Client: I want to understand one surface of a bacterial cytochrome c domain-containing protein: the patch where helix residues meet two loops, and where a nanobody is meant to sit. These are the starting sequences, each numbered straight through from its first residue.
Target: MKQLFAMLTAGTFFYALVWSLSAPTASVQAAAGNAANGKKLYAAQCTVCHGVLGKGDGPAGKSLKPPARDLSSGVFKYGSSDAALAKLIKTGKSPMPGFANLSDQQLKDLVAYIRTLKKK
Starting nanobody: EVQLQASGGGLVQAGGSLRLSCAASRSISGFSYMGWYRQAPGKQRELVASIFINGGTYYPDSVKGRFAISRDNAENTVYLQMNSLKPEDTAVYYCNTYSEDLGDFWGQGTQVTVSS

Folding the sequences together gives this model.
């Protein structure tokens, strides 16, 4: 047990880098969505309305009233936080159906992918 | 590759009801979207009902409360129940499906005529 404390005193420069990398990175990874998994979910369930590139131009999306949102604009009417987007996807807002069957992690993954659709 | 056959149209008096059927040539259980559209002479095609893979539905205000879309995966068929029909509902009605793997498909139209 005391040998673990002796390692912490050798080389103060590496000690500071290890702490900053460990604590915040682990916390962010625990909360972060996986955009690759989000892409698969999006392709299966969202493309029909929002389109392959998220422009709201899917074959059914233009016919909705209101039309499917252009996700590539980066403008979100009902809140732009990850939590607000996840809630909107889960509960829906007519004409968009709710996806209550998706887990919290799947919703995070979808939101992460949706962020990648923003135009430069 | 998906064939859709719409049927059940016809002539009906105002206030009457019709049920349209859209039979698919293959399983519909994996389709993310199925919908009914209508087009009156000189008008653009407009959506009147949608059903999504998760069972959610959408109706524009012009038909909400009067029309009901449903699907029967065992029969590979989507239905449109149309109640309290008005002369303004007169149009050719088209069914449509979408699947990520197969794309977008349309049926032939069925005529609905509502007399006053």
């Amino acid at each position: 047990m005391k040998q673990l404390f002796a390692m912490l005193t050798a080389g103060t420069f590496f000690y500071a880098l290890v702490w900053s990398l460990s604590a915040p990175t682990a916390s962010v990874q625990a909360a972060a969505g996986n955009a690759a998994n989000g892409k698969k979910l999006y392709a299966a369930q969202c493309t029909v309305c929002h389109g392959v590139l998220g422009k709201g131009d899917g074959p059914a999306g233009k016919s909705l009233k209101p039309p499917a949102r252009d996700l590539s604009s980066g403008v979100f009417k009902y809140g732009s936080s990850d939590a607000a987007l996840a809630k909107l996807i889960k509960t829906g807002k007519s004409p968009m159906p709710g996806f209550a069957n998706l887990s919290d992690q799947q919703l995070k993954d979808l939101v992460a992918y949706i962020r990648t659709l923003k135009k430069k | 590759e998906v064939q859709l056959q719409a049927s059940g149209g016809g002539l009906v008096q105002a206030g009457g009801s019709l049920r349209l059927s859209c039979a698919a040539s293959r399983s519909i259980s994996g389709f993310s979207y199925m919908g009914w559209y209508r087009q009156a002479p000189g008008k653009q095609r407009e959506l009147v009902a949608s059903i999504f893979i998760n069972g959610g539905t959408y109706y524009p205000d012009s038909v909400k409360g009067r029309f009901a879309i449903s699907r029967d995966n065992a029969e590979n068929t989507v239905y449109l129940q149309m109640n309290s029909l008005k002369p303004e509902d007169t149009a050719v009605y088209y069914c449509n499906t979408y699947s990520e793997d197969l794309g977008d498909f349309w049926g032939q139209g069925t005529q609905v005529t509502v007399s006053s």
What does that surface offer a binder?

Consultant: On the helices it presents Ala43, Ala44, Gln45, Thr47, Val48 and Ser63. The loops add Pro59, Ala60, Leu64, Lys65 and the run from Ser94 to Phe99. Most of this is small or nonpolar, with polar spots and some backbone within reach. Each change in binding here is a prediction, not a measurement, and the structures are computed too. The starting nanobody has no pose that can be trusted, so its contacts are unknown.

Client: The first step combines arginine in place of Tyr58 in CDR2, phenylalanine in place of Tyr98 in CDR3, and asparagine in place of Asp104, also in CDR3. Can this trio be regarded as beneficial for engagement of the target?

Consultant: No, it is predicted to be detrimental, so the parent sequence stays as it was. Neither version has a reliable pose, so no contact explains the loss. Arginine trades an aromatic ring for a charged chain, phenylalanine drops a hydroxyl, and asparagine removes a negative charge. The result can't be divided among them.

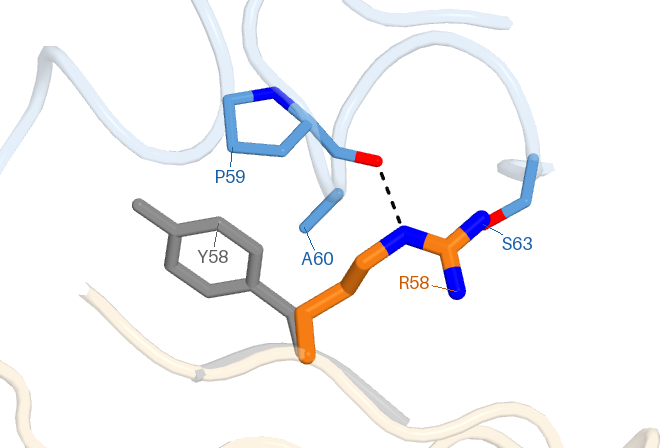
Arginine in place of Tyr58, with the old side chain in gray, the new one in orange and target residues Pro59, Ala60 and Ser63 in blue. Throughout, dashed lines are the polar contacts of just the one model drawn; a bond that most other predictions lack is treated as absent in the text.

Client: Now methionine in place of Tyr58, alone. Would you kindly tell me whether this variant is a gain or a loss for binding, in your view?

Consultant: Seemingly a loss, by prediction, and Tyr58 stays. This time the substitution stands alone, so the drop belongs to it. Methionine is nonpolar and flexible but has neither ring nor hydroxyl, and missing one or both may be what hurts. Without a dependable pose, that is only an inference.

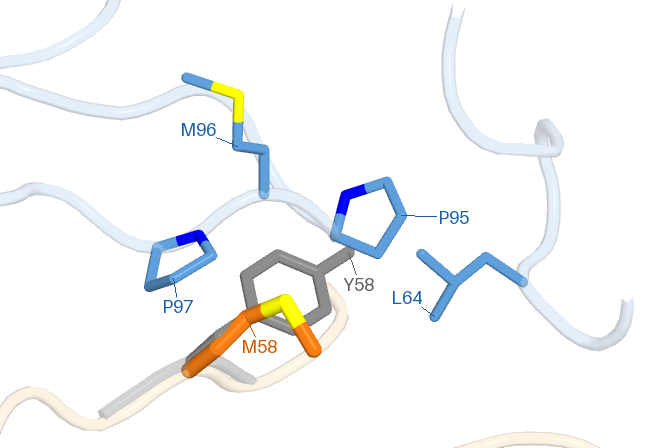
Methionine in place of Tyr58, shown with target residues Leu64, Pro95, Met96 and Pro97.

Client: Next is leucine in place of Gly56, also in CDR2. Rate it as positive, negative, or null for affinity.

Consultant: Negative, most likely, going by the prediction, so Gly56 remains. Glycine has no side chain, and leucine puts a branched, nonpolar one there. The pose is uncertain before and after, so the contacts give no reason for the loss.

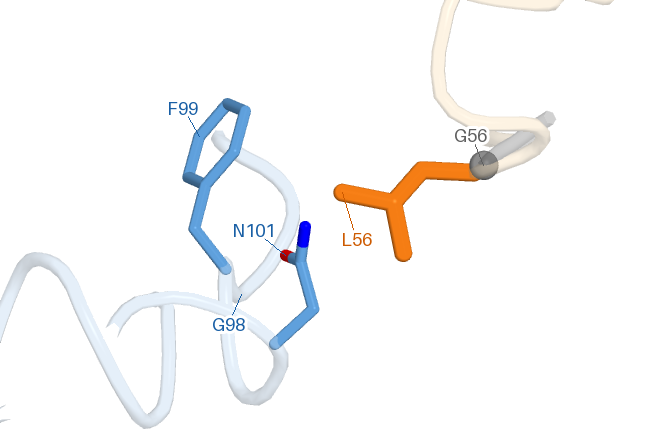
Leucine in place of Gly56, shown with target residues Gly98, Phe99 and Asn101.

Client: Turning to CDR1, would tryptophan in place of Tyr33 disrupt binding to the target?

Consultant: No, it is predicted to enhance binding, and Trp33 joins the parent sequence. The old contacts of Tyr33 are unknown, but a usable pose now appears. In it, Trp33 lies against the target's Val48, Cys49, Ala60 and Leu64. A broad aromatic surface probably suits this largely nonpolar spot.

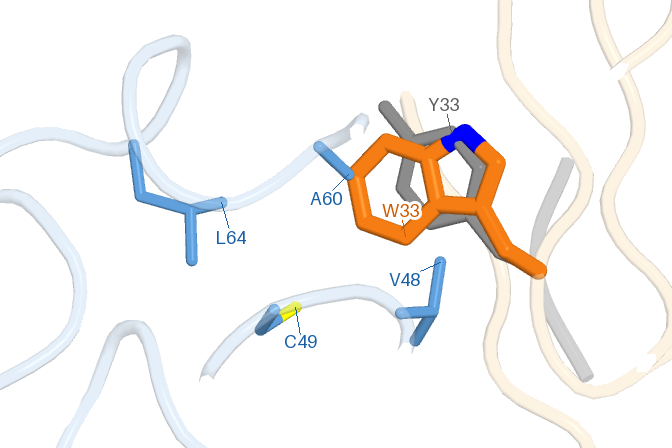
Tryptophan in place of Tyr33, shown with target residues Val48, Cys49, Ala60 and Leu64.

Client: The next step has three substitutions: glycine in place of Ser32 in CDR1, proline in place of Tyr58, and glutamate in place of Asp104. I would appreciate it if you could let me know whether they tend to improve or spoil binding to the target.

Consultant: Together they tend to spoil it, and by a large margin in the prediction; none is kept. In the parent sequence, Ser32 only grazes Ala44 and Val48, Tyr58 rests on Leu64 and Pro95, and Asp104 touches Pro59. The variant has no trustworthy pose to compare. Losing the aromatic ring at 58 may contribute, but the three changes aren't separated.

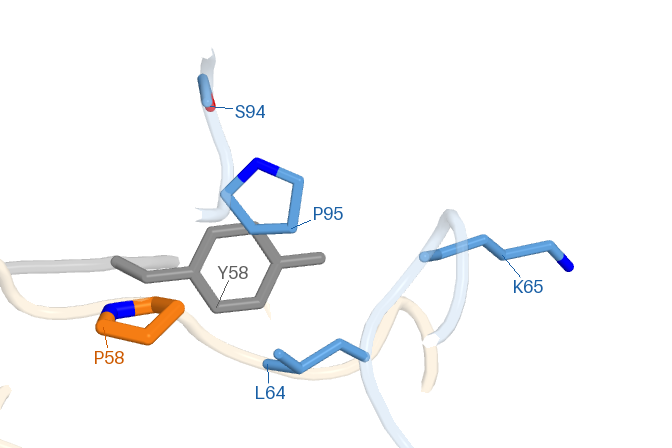
Proline in place of Tyr58, shown with target residues Leu64, Lys65, Ser94 and Pro95.

Client: Then histidine in place of Ser32, by itself. Can it be regarded as beneficial for engagement of the target?

Consultant: Yes, the prediction has it as beneficial, and His32 is carried forward. Where serine made only slight contact, histidine sits against Ala44 and Gln45. Its larger, polar aromatic ring plausibly gives more to hold on to beside a small residue and a polar one. Elsewhere, Tyr98 and Glu100 gain contact with Thr47, and Glu100 forms a backbone-to-backbone hydrogen bond with Ala43. Tyr37 loses its packing and hydrogen bond at Ser63.

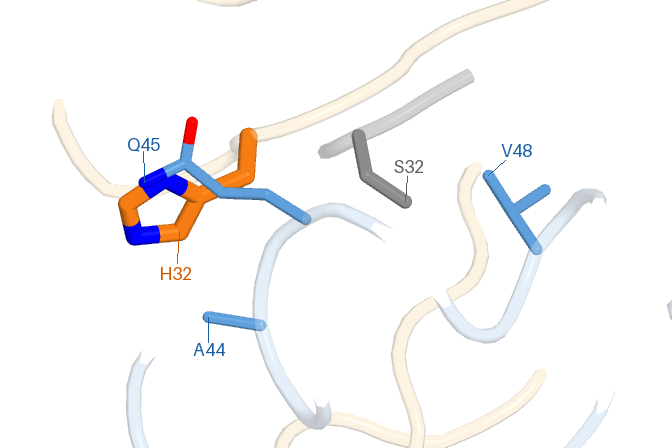
Histidine in place of Ser32, shown with target residues Ala44, Gln45 and Val48.

Client: The following step joins phenylalanine in place of Gly56, histidine in place of Glu100 in CDR3, and glutamate in place of Asp104. Would you kindly tell me whether this variant is a gain or a loss for binding, in your view?

Consultant: Seemingly a gain, as modelled, and all three enter the parent sequence. Gly56 barely reached Pro97, whereas Phe56 covers Pro95, Met96 and Pro97, a natural match of nonpolar surfaces. Glu100 gives up its backbone hydrogen bonds to Ala43 and Thr47, and His100 keeps only packing on Ala43. Glu104 rests on Pro59, where Asp104 had no steady contact, and Tyr98 gains a hydrogen bond to Thr47. Phe56 has the clearest new contacts, but the gain belongs to the set.

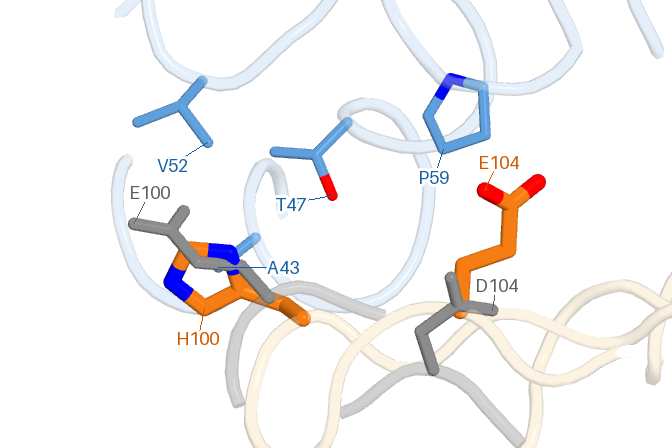
Histidine in place of Glu100 and glutamate in place of Asp104, shown with target residues Ala43, Thr47, Val52 and Pro59.

Client: Back to CDR1, with phenylalanine in place of Trp33. Rate it as positive, negative, or null for affinity.

Consultant: Negative, most likely, according to the prediction, so Trp33 stays. Both side chains pack on the target's Val48 and Ala60, so the list of contacts doesn't explain the loss. Phenylalanine is smaller, and it may simply cover less of the same patch.

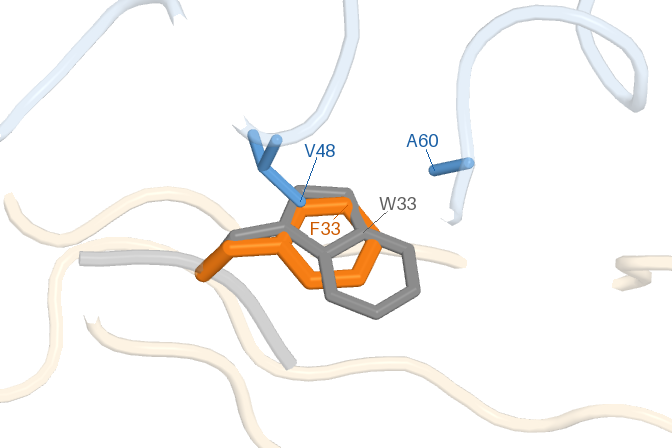
Phenylalanine in place of Trp33, shown with target residues Val48 and Ala60.

Client: Three CDR2 substitutions come next: tyrosine in place of Phe52, threonine in place of Asn54, and phenylalanine in place of Tyr58. Would they disrupt binding to the target?

Consultant: Yes, binding is predicted to be badly disrupted, and the parent sequence is unchanged. There, Phe52 packs on Val48 and Pro97, the side chain of Asn54 hydrogen-bonds to the backbone of Gly98, and Tyr58 packs on Leu64 and Pro95 while hydrogen-bonding to the backbone of Lys65. The variant has no reliable pose. Phenylalanine at 58 can't make that last bond, which may matter, but the blame is shared.

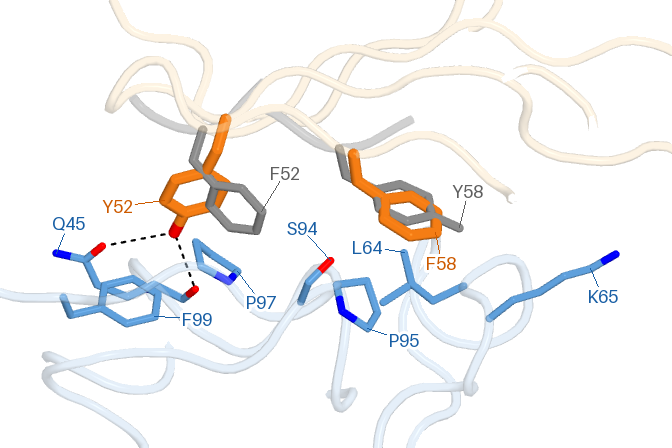
Tyrosine in place of Phe52 and phenylalanine in place of Tyr58, shown with target residues Gln45, Leu64, Lys65, Ser94, Pro95, Pro97 and Phe99.

Client: What about leucine in place of Phe52, histidine in place of Phe56, and phenylalanine in place of Tyr98? I would appreciate it if you could let me know whether this tends to improve or spoil binding to the target.

Consultant: It tends to spoil it, with a large predicted loss, and nothing is carried forward. The parent sequence has Phe52 on Val48 and Pro97, Phe56 on Pro95, Met96 and Pro97, and Tyr98 packed on Thr47, Val48 and Pro59 with a hydrogen bond to Thr47. No dependable contacts remain to show what replaces these. One possible reason is that histidine is more polar than this proline-rich stretch favors, though the step doesn't isolate it.

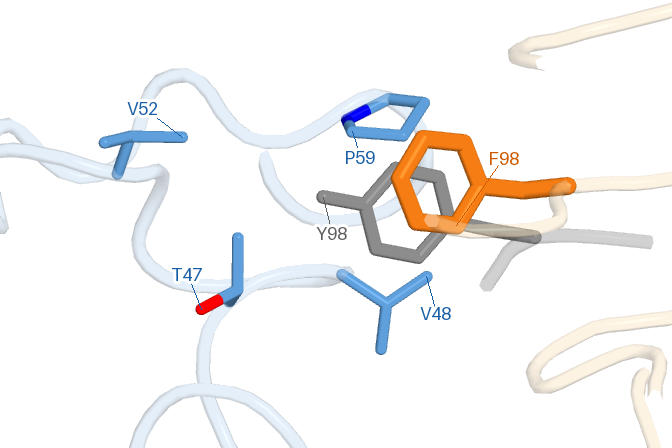
Phenylalanine in place of Tyr98, shown with target residues Thr47, Val48, Val52 and Pro59.

Client: Now tyrosine in place of His32, phenylalanine in place of Tyr58, and phenylalanine in place of Tyr98. Can the combination be regarded as beneficial for engagement of the target?

Consultant: No, it is strongly detrimental in the prediction, and the parent sequence stands. His32 had packed on Ala44 and Gln45, while Tyr58 and Tyr98 each supplied packing and a hydrogen bond, to the Lys65 backbone and to Thr47. Both phenylalanines lack the hydroxyl, so losing two polar contacts at once is a plausible cause. The new pose is too uncertain to confirm it, and tyrosine at 32 can't be judged separately.

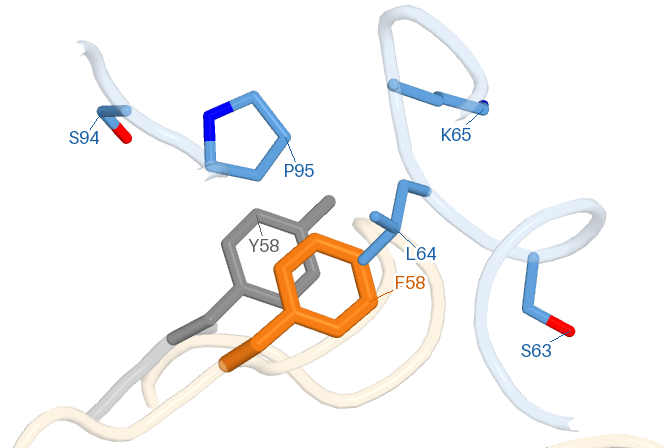
Phenylalanine in place of Tyr58, shown with target residues Ser63, Leu64, Lys65, Ser94 and Pro95.

Client: A single substitution follows: tryptophan in place of Phe56. Would you kindly tell me whether it is a gain or a loss for binding, in your view?

Consultant: Seemingly neither; the prediction calls it a wash, and Phe56 is retained. Phenylalanine packs on Pro95, Met96 and Pro97, while tryptophan keeps only Pro97. Both are large, nonpolar aromatics, which may be why the exchange costs little despite the narrower contact.

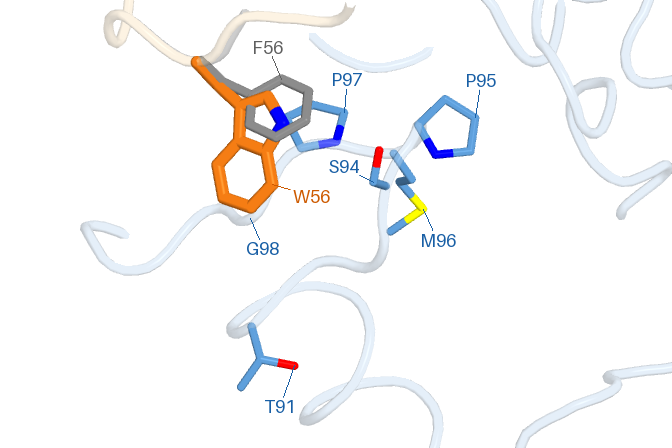
Tryptophan in place of Phe56, shown with target residues Thr91, Ser94, Pro95, Met96, Pro97 and Gly98.

Client: Then tryptophan in place of Phe52, aspartate in place of Asn54, and isoleucine in place of Phe56. Rate the set as positive, negative, or null for affinity.

Consultant: Null, most likely, on the predicted ranking, so none is kept. Trp52 packs on Gln45, Pro97 and Phe99 and hydrogen-bonds to the backbone of Gln45, where Phe52 had Val48 and Pro97. Against that, Asp54 loses the bond to Gly98 and only skims Gln45 and Asn101. Ile56 holds Pro97 and Phe99 but not Pro95 or Met96. Tyr58 also loses its bond to Lys65, and the framework's Leu47 leaves Ser63, while His100 gains Val52. Gains and losses may roughly cancel.

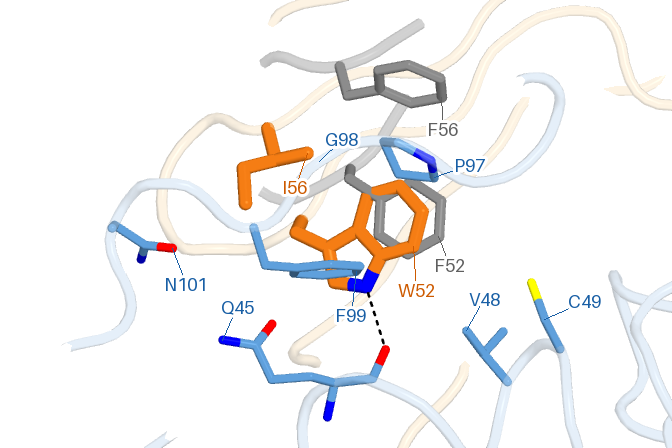
Tryptophan in place of Phe52 and isoleucine in place of Phe56, shown with target residues Gln45, Val48, Cys49, Pro97, Gly98, Phe99 and Asn101.

Client: Consider valine in place of Asn54, lysine in place of Phe56, and arginine in place of Tyr58. Would these disrupt binding to the target?

Consultant: Yes, severe disruption is predicted, and the parent sequence is kept. At stake are Asn54's bond to the Gly98 backbone, Phe56's packing on Pro95, Met96 and Pro97, and Tyr58's contacts with Leu64, Pro95 and the Lys65 backbone. Valine can't hydrogen-bond through its side chain, and two positive charges replace aromatic rings near the target's own Lys65. That is a likely mismatch, though no trusted pose shows it and the shares are unknown.

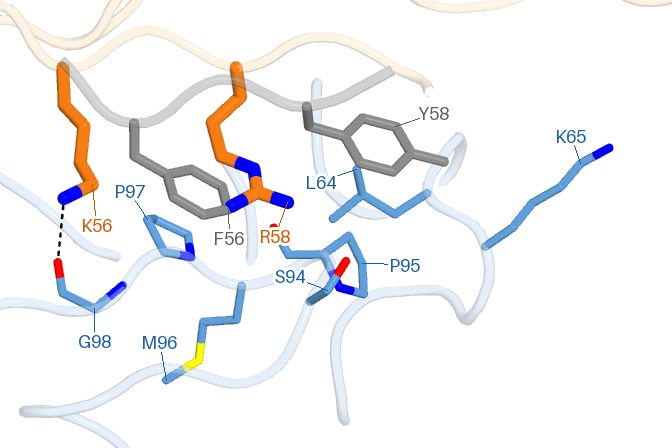
Arginine in place of Tyr58 and lysine in place of Phe56, shown with target residues Leu64, Lys65, Ser94, Pro95, Met96, Pro97 and Gly98.

Client: In CDR3, the next step has tryptophan in place of Tyr98, histidine in place of Ser99, and leucine in place of Asp101. I would appreciate it if you could let me know whether it tends to improve or spoil binding to the target.

Consultant: It tends to improve it, the prediction says, and all three join the parent sequence. The contacts don't readily show why. Trp98 packs on the same Thr47, Val48 and Pro59 as Tyr98 but loses the hydrogen bond to Thr47, and Phe52 lets go of Val48. Positions 99 and 101 have no steady target contact before or after. A larger aromatic at 98 may help, but the credit stays with the trio.

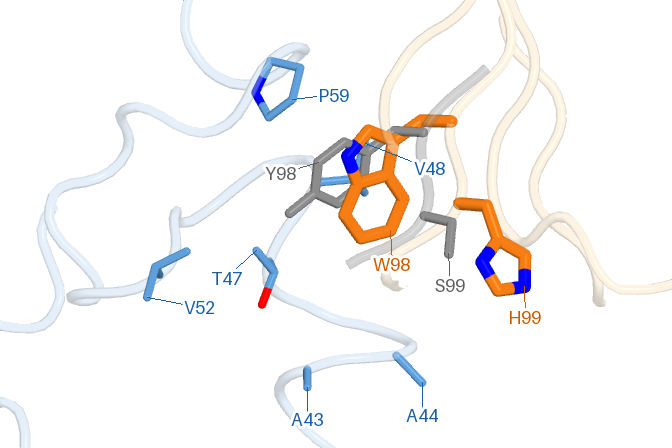
Tryptophan in place of Tyr98 and histidine in place of Ser99, shown with target residues Ala43, Ala44, Thr47, Val48, Val52 and Pro59.

Client: Take tryptophan in place of Phe52, phenylalanine in place of Tyr58, and phenylalanine in place of Trp98. Can this be regarded as beneficial for engagement of the target?

Consultant: No, it is predicted to be highly detrimental, and the parent sequence remains. Phe52 packs on Gln45, Pro97 and Phe99, but Trp52 keeps only Pro97. Phe58 still covers Leu64 and Pro95 without the bond to Lys65. Phe98 touches the same three residues as Trp98, with a smaller ring. Reduced contact at 52 and the lost bond at 58 may both contribute, but the step can't rank them.

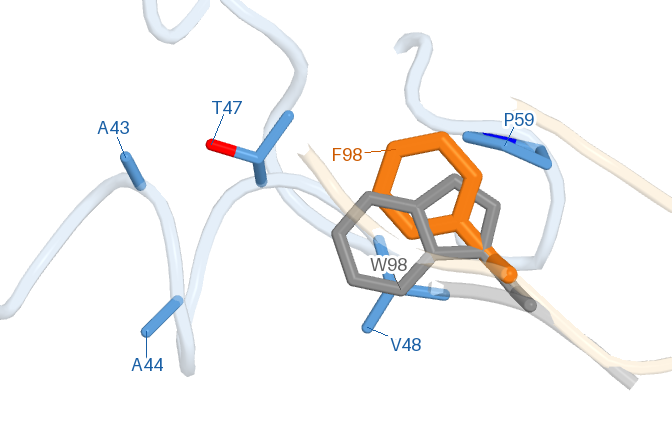
Phenylalanine in place of Trp98, shown with target residues Ala43, Ala44, Thr47, Val48 and Pro59.

Client: Which sequence is the overall best, then?

Consultant: It is the parent sequence as it now stands, with His32, Trp33, Phe56, Trp98, His99, His100, Leu101 and Glu104 added to the start. It is predicted to bind far better than the starting nanobody, with moderate confidence in its interface.
Final nanobody: EVQLQASGGGLVQAGGSLRLSCAASRSISGFHWMGWYRQAPGKQRELVASIFINGFTYYPDSVKGRFAISRDNAENTVYLQMNSLKPEDTAVYYCNTWHHLLGEFWGQGTQVTVSS

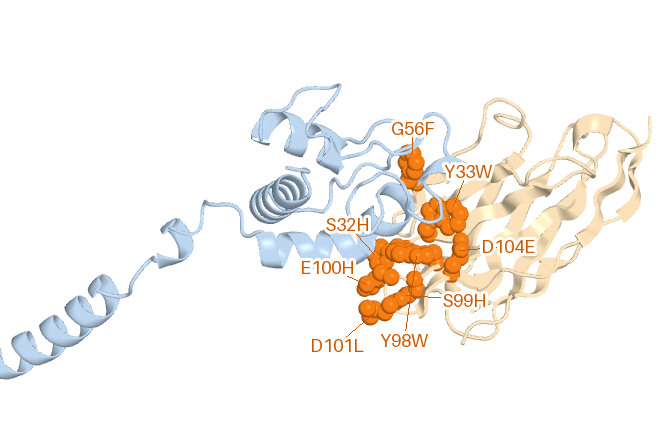
The whole final complex, with the target in pale blue, the nanobody in pale orange and the side chains that differ from the start as orange spheres.

Client: What does this target want from a binder?

Consultant: The predictions favor broad aromatics over its nonpolar patches. The firmest lesson is at 33, where tryptophan beats both tyrosine and phenylalanine against Val48 and Ala60. At 32, histidine beats serine beside Ala44 and Gln45. At 56, a large nonpolar side chain suits Pro95 to Pro97: phenylalanine and tryptophan rank alike, while histidine and lysine appear only in steps that fail. Leucine also fails there, but in the early, unplaced design.

Keep Tyr58, which packs on Leu64 and Pro95 and bonds to the Lys65 backbone. Methionine alone is worse, and arginine, proline and phenylalanine occur only in losing groups. Still, one neutral combination lacks that bond, so it may not be essential. Asn54, bonded to the Gly98 backbone, is also worth keeping, though its replacements were never tested alone. Phe52 is a sound choice near Gln45, Pro97 and Phe99, with tryptophan giving mixed results in combinations.

At 98, tryptophan arrives with a gain and phenylalanine only with losses, always in company. The value of His99, His100, Leu101 and Glu104 is unresolved individually. Above all, avoid putting positive charge at 56 or 58, or trading away several aromatic or hydrogen-bonding contacts at once.